# Editing a minibinder against a Mycoplasmatales DNA polymerase beta subunit

A loop phenylalanine, set among lysine, serine and aspartate neighbours, was the most distinctive residue of the site. The target was a DNA polymerase beta subunit from unclassified Mycoplasmatales, possibly a single domain of it, and the binder was an 89-residue minibinder. All structures and outcomes came from computational prediction, and none from an assay.

Target sequence: MNLQLEEKHWKIVHQILSKYPYKFYAYGSRVKGNASKFSDLDLCYREEVPLSTISQIREEFIESNLPFEVELVNWKHMRPRFRELIKEDLTRLD

Starting binder: SRRRSLRELRRALRFLIRRLERRARRLRGGFASEEDRRNVRETLENILEAVSEFPRFSSFEERLKAVGSLEELREFMRDLGREVEEVLQ

This is the structural model for those sequences.
Amino acid sequence: MNLQLEEKHWKIVHQILSKYPYKFYAYGSRVKGNASKFSDLDLCYREEVPLSTISQIREEFIESNLPFEVELVNWKHMRPRFRELIKEDLTRLD
Amino acid sequence: SRRRSLRELRRALRFLIRRLERRARRLRGGFASEEDRRNVRETLENILEAVSEFPRFSSFEERLKAVGSLEELREFMRDLGREVEEVLQ
């Protein structure tokens, strides 16, 4: 997995996301290799996920001890031109 | 670049400051659990780590270490946020 993220933070992200039966993808600076330790973690999902589930995941990230913000965005709601820019960078989180 | 790093610092500090305010509020009532104290300590450590990456913020680093009240912490967070904004102008 090509993701610029410390192992201790990855364990938190994995612990949160693995509870849900959906696929999540990272993009942005942490995938491109130009992130700082305080850069956002940019995530998206492509499946239809209930809004209540998305809210729950966001709350879990807010209450975690990750030292950066986690963005969680519906792929279908991204602008088409932006999707074209990042589609080759999408990195599936296991 | 240095400008991109400062924008990321500003975003991170805004986020961490909001988290600290929420977590510190739980200490105010005198019924704080060990978890509440740990959460505040960890957030402070993250703020210190972030500002320590930038020598221009060394005075804020020292000030944060000396903070002894929630009022001082709130004032610190406001002043730091202003300083980061001014650098990006």

The binder initially covered two target loop segments, Ser36 to Asp40 and Ser64 to Glu69. Its Leu9, Ala12, Ala50 and Phe54 surrounded target Phe38, and its Phe15 lay across target Pro67, Phe68 and Glu69. Further along helix 1, binder Arg19 and Arg23 hydrogen-bonded to the target backbone. This design served as the first lead.

## Candidate 1: N46F

N46F lowered predicted affinity. In binder helix 2, Asn46 had rested on target Pro67, and phenylalanine reached Lys37 and Phe38 as well. However, hydrogen bonds from binder Arg19 to the target Ile62 backbone and from binder Arg23 to target Asn65 disappeared, which may have outweighed the added packing.

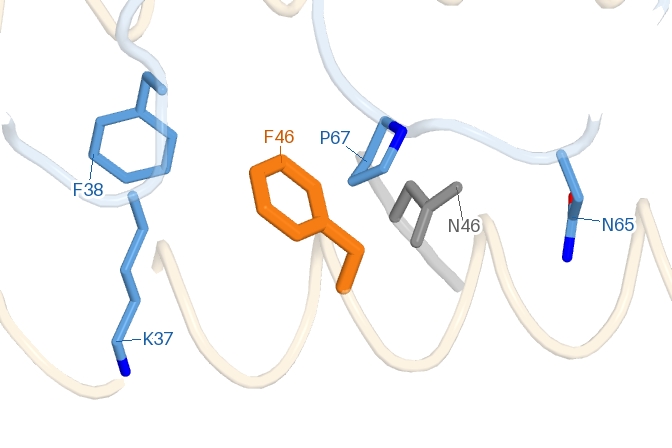
N46F is shown with the old side chain gray, the new one orange, and target Lys37, Phe38, Asn65 and Pro67 blue. In every panel, a dashed line is a polar contact in that particular model; the text follows the consensus of the predictions, so the two can differ.

## Candidate 2: F15R, R19W

F15R with R19W was inferior by the score. Binder Arg15 formed new hydrogen bonds to the target backbone but gave up the ring's contact with Pro67. Binder Trp19 bonded to the backbone of target Glu63 and Ser64, no longer reaching Ile62 or Leu66. Binder Leu16 also left Pro67, and binder Arg23 lost its backbone bonds. The new polar contacts apparently did not repay these losses.

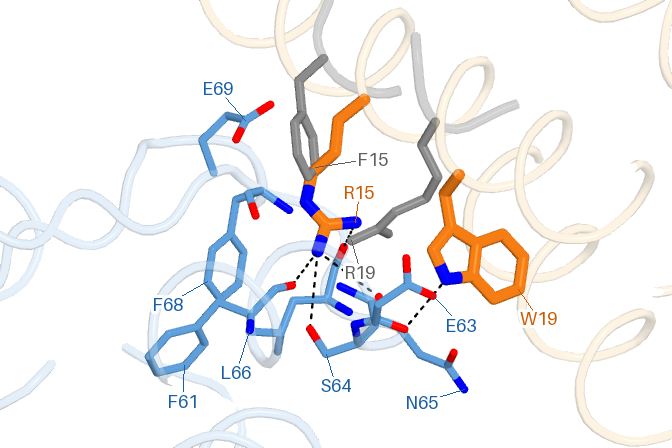
F15R and R19W are shown with target Phe61, Glu63 to Leu66, Phe68 and Glu69.

## Candidate 3: A12R

With A12R, predicted affinity fell sharply. The small Ala12 of binder helix 1 had sat against target Phe38, and the variant could not be placed reliably. A long, charged side chain probably did not fit beside that ring.

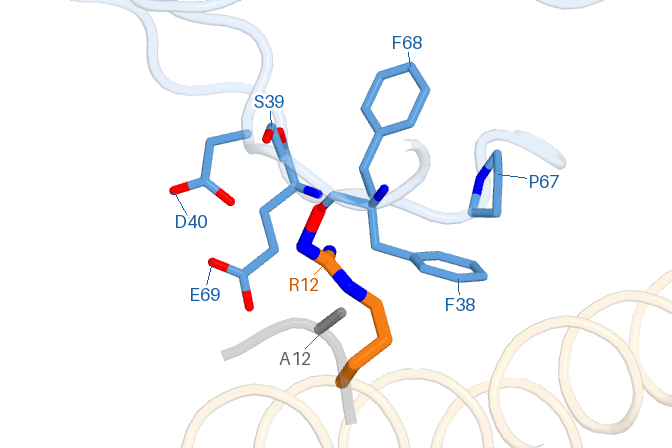
A12R is shown with target Phe38 to Asp40 and Pro67 to Glu69.

## Candidate 4: E8S, F15R, N39Q, L64W

Together, E8S, F15R, N39Q and L64W were expected to reduce affinity greatly. Binder Ser8 touched target Phe38 but lacked the glutamate's hydrogen bonds to target Ser36 and Ser39. Binder Arg15 formed a salt bridge with target Glu69 while leaving Pro67 and Phe68. Neither Gln39 nor Trp64 of the binder held a steady target contact. Lost aromatic packing was a plausible cause, though not an isolated one.

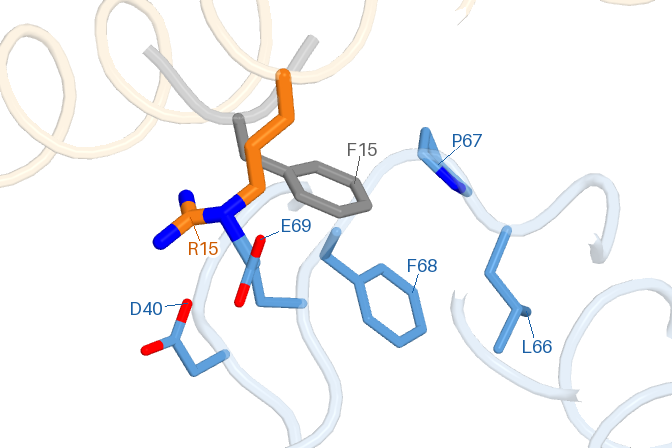
F15R is shown with target Asp40 and Leu66 to Glu69.

## Candidate 5: E42I

E42I raised predicted affinity, and this candidate became the current lead. In binder helix 2, Glu42 had both hydrogen-bonded to and leaned against target Asn65. Isoleucine kept only the packing, and binder Phe54 lost contact with target Phe38. The contacts alone did not explain the gain, although isoleucine may have avoided the cost of partly burying a charge.

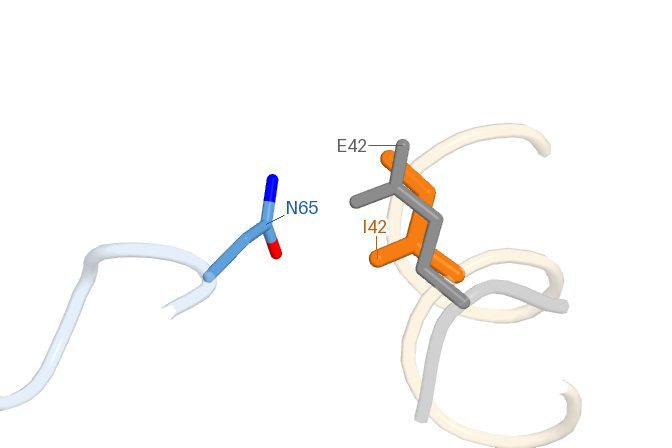
E42I is shown beside target Asn65.

## Candidate 6: R19H, R23Y

The pair R19H and R23Y was far inferior to the current lead by the score. Both binder arginines had donated hydrogen bonds to the target backbone between Ile62 and Leu66, and no dependable binding mode emerged without them. Stiffer aromatic side chains may have been unable to reach the same carbonyls.

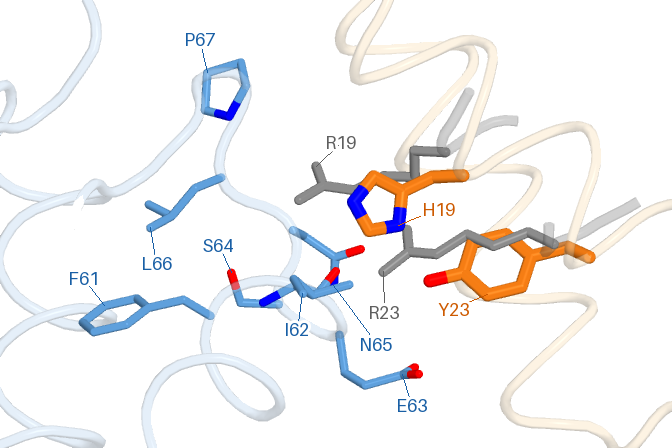
R19H and R23Y are shown with target Phe61 to Pro67.

## Candidate 7: A12V, N46H

Predicted affinity rose with A12V and N46H, and both were carried forward. Binder Val12 still met target Phe38, and binder His46 still met target Pro67. Modestly larger side chains may have filled these spaces better, although neither edit was tested alone. The gain came even though binder Glu8 lost its hydrogen bond to target Ser36 and binder Phe15 drew away from Pro67.

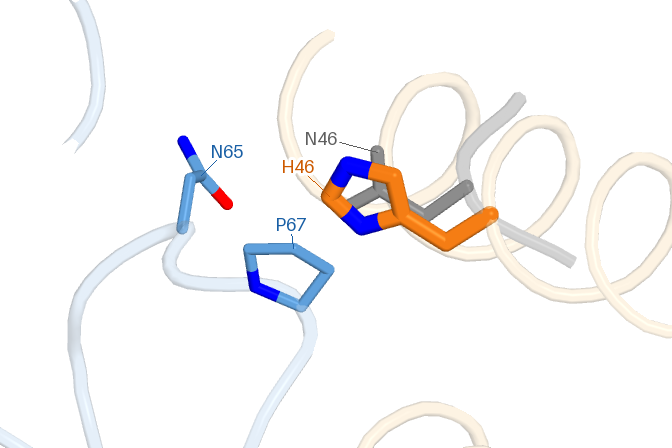
N46H is shown with target Asn65 and Pro67.

## Candidate 8: E8F, R19Q, V40A, S59G

The candidate combining E8F, R19Q, V40A and S59G was superior by the score and became the current lead. Binder Glu8 had only grazed target Ser36, whereas Phe8 lay against target Phe38 and Ser39. Binder Gln19 preserved the backbone bonds to target Ser64 and Leu66, suggesting that a neutral donor sufficed. Binder positions 40 and 59 made no lasting target contact before or after.

Elsewhere, binder Phe15 and Leu16 settled onto target Pro67, and binder Arg22 onto target Ile62. Broader nonpolar packing was a plausible explanation, but no single edit could be credited.

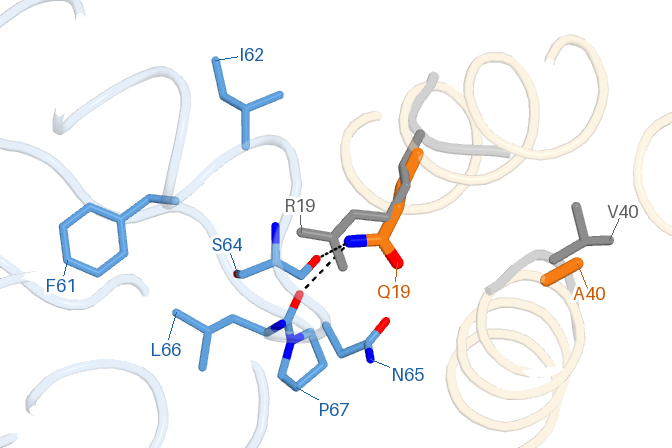
R19Q and V40A are shown with target Phe61, Ile62 and Ser64 to Pro67.

## Candidate 9: S52T

S52T gave a much lower predicted affinity. Neither serine nor threonine at this binder loop position steadily touched the target, yet the binder shifted. Its Leu16 left target Phe38, and its Gln19 lost the backbone bonds to target Ser64 and Leu66. The branched threonine may have altered the loop's shape and acted indirectly.

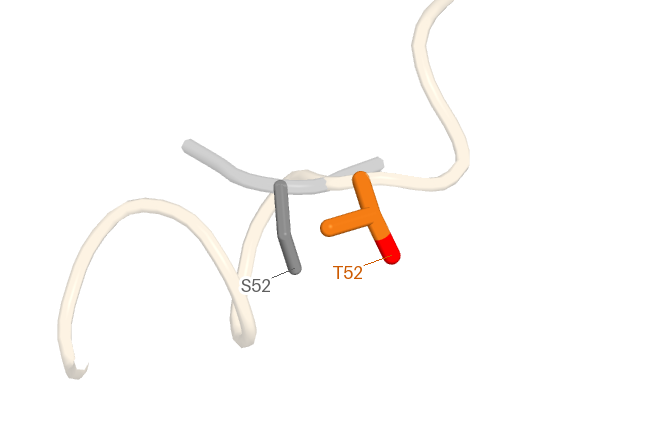
S52T is shown with the old binder laid onto the new pose and no target residue near enough to draw.

## Candidate 10: V12R, F15L, L16I, H46Q

Predicted affinity fell steeply with V12R, F15L, L16I and H46Q. The replaced residues had formed much of the surface against target Phe38 and Pro67, and no trustworthy complex was obtained. Arginine at binder position 12 was a likely contributor, given its effect alone in candidate 3.

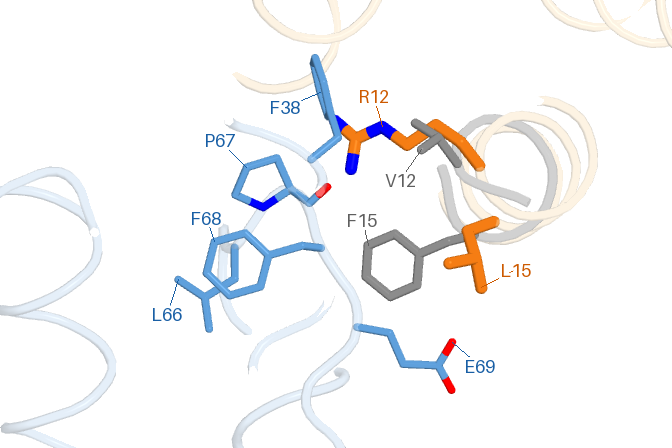
F15L and V12R are laid onto the earlier design's pose, with target Phe38 and Leu66 to Glu69.

## Candidate 11: F8R, F15R, H46E, E49A

The set F8R, F15R, H46E and E49A was far inferior by the score. It put charges where binder rings had covered target Phe38 and Pro67, and removed binder Glu49, the salt-bridge partner of target Lys37. Any of these changes could have mattered, and the variant's placement was too uncertain to assign new contacts.

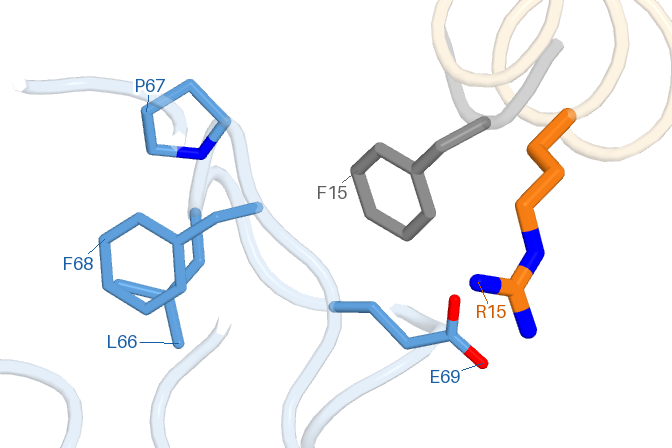
F15R is laid onto the earlier design's pose, with target Leu66 to Glu69.

## Candidate 12: F15E, A50V

F15E with A50V was expected to reduce affinity substantially, and no reliable arrangement was found. Glutamate at binder position 15 would replace aromatic packing with a negative charge near target Glu69, inviting repulsion. Valine at binder position 50 might also have crowded target Phe38, which the alanine already touched.

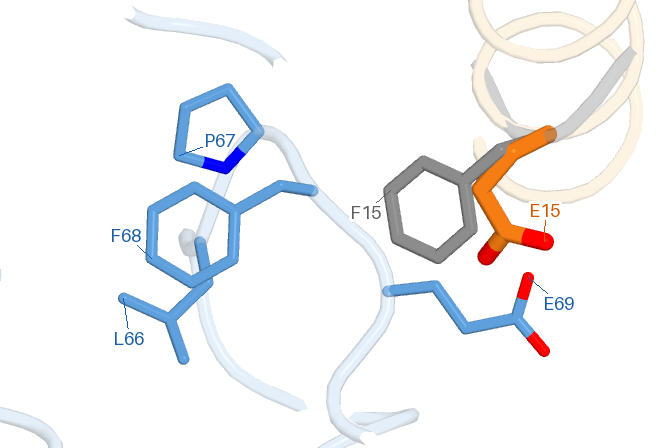
F15E is overlaid on the earlier design's pose, beside target Leu66 to Glu69.

## Candidate 13: F8E, I42E, H46Q, S52T

Predicted affinity was much lower with F8E, I42E, H46Q and S52T. Binder Glu8 lost the ring's packing against target Phe38. Binder Glu42 and Gln46 gained hydrogen bonds to target Asn65, but binder Gln19 switched from the backbone of target Ser64 and Leu66 to that of Ile62. Because S52T alone had caused a large fall, the share of the other edits remained unclear.

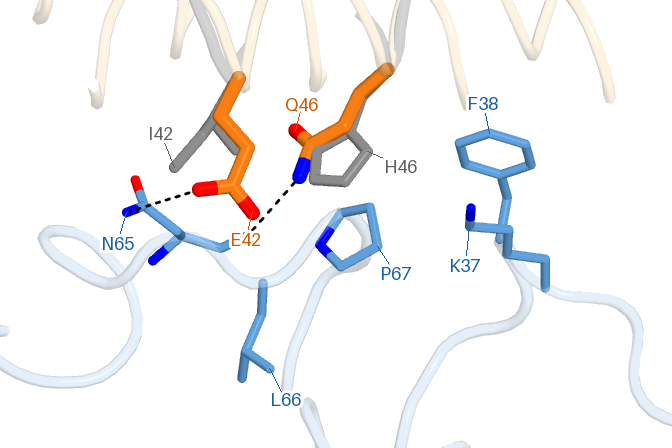
H46Q and I42E are shown with target Lys37, Phe38 and Asn65 to Pro67.

## Candidate 14: F8Y, R22K, E49F, A50V

By the score, the combination of F8Y, R22K, E49F and A50V was markedly inferior. Binder Arg22 had contacted target Ile62, and the other three positions had bordered target Phe38. The variant had no credible docked position, so crowding of Phe38 and loss of the salt bridge to target Lys37 were only possible reasons.

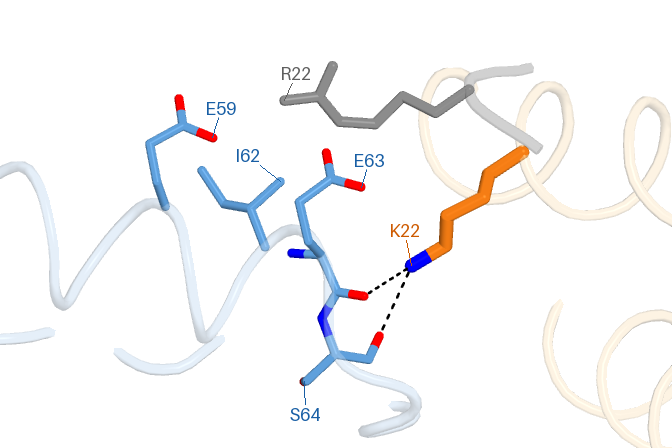
R22K is shown with target Glu59 and Ile62 to Ser64.

## Candidate 15: H46L, E49Y

H46L and E49Y together lowered predicted affinity greatly. Binder Leu46 stayed on target Pro67, and binder Tyr49 stayed on target Lys37 and Phe38 but could not form the salt bridge. Binder Leu16 also lost Phe38 and Pro67, while binder Gln19 traded its backbone bond to target Leu66 for one to Ile62. Both the missing charge pair and looser helix 1 packing may have contributed.

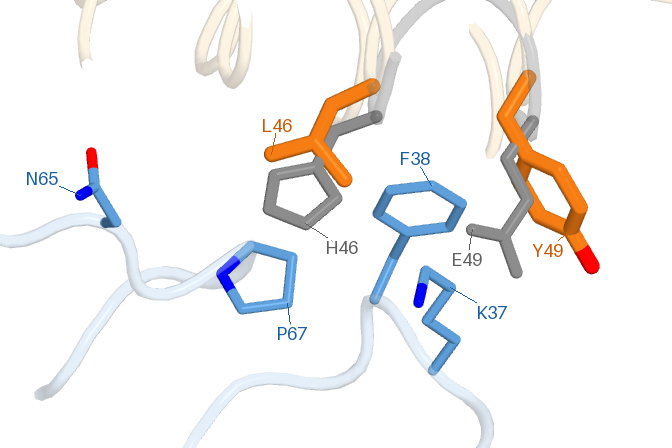
H46L and E49Y are shown with target Lys37, Phe38, Asn65 and Pro67.

## Candidate 16: F8L, V12L, R23T, H46W

With F8L, V12L, R23T and H46W, predicted affinity fell far below that of the current lead. The complex could not be modelled with confidence. Added bulk at binder positions 12 and 46 may have crowded target Phe38 and Pro67, and binder Thr23 was probably too short to keep the arginine's hydrogen bonds.

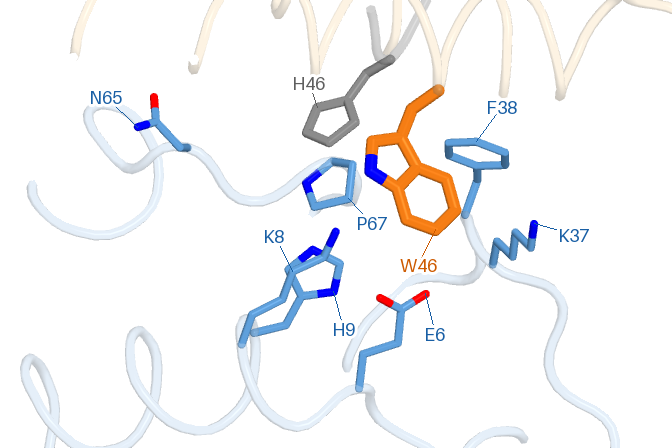
H46W is shown with target Glu6, Lys8, His9, Lys37, Phe38, Asn65 and Pro67.

## The final design and what the predictions favored

Candidate 8 was the best overall, with a confidently modelled interface and much higher predicted affinity than the start. It carried E8F, A12V, R19Q, V40A, E42I, N46H and S59G.

Final binder: SRRRSLRFLRRVLRFLIRQLERRARRLRGGFASEEDRRNARITLEHILEAVSEFPRFSGFEERLKAVGSLEELREFMRDLGREVEEVLQ

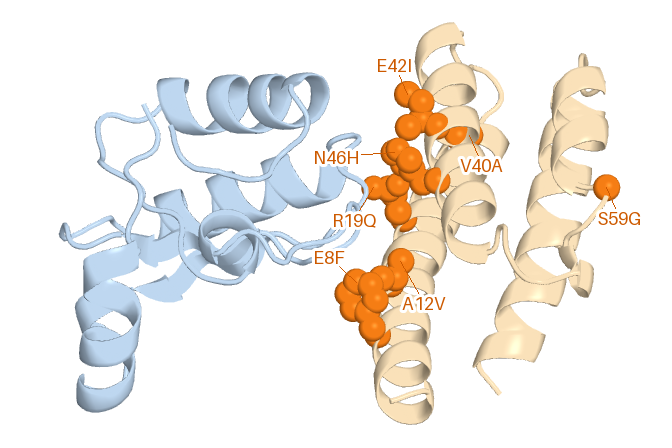
The final complex is shown with the target pale blue, the binder pale orange and side chains that differ from the start as orange spheres.

The predictions favored close, largely nonpolar packing around target Phe38 and Pro67. On the binder, this meant phenylalanines at 8 and 15, leucine at 16, compact valine and alanine at 12 and 50, and histidine at 46. Against target Asn65, isoleucine was preferred to glutamate at binder position 42, the only gain traced to a single edit.

Around this core, the favored binder offered hydrogen-bond donors, Gln19 and Arg23, to the target backbone at Glu63, Ser64 and Leu66. It also kept an acidic Glu49 opposite target Lys37.

The predictions disfavored binder Arg12, Phe46 and Thr52, each tested alone, the last despite having no steady target contact. Every candidate that replaced binder Phe15, Arg23, Glu49 or Ala50 also fared worse, so the predictions supported keeping them, although those edits always came with others.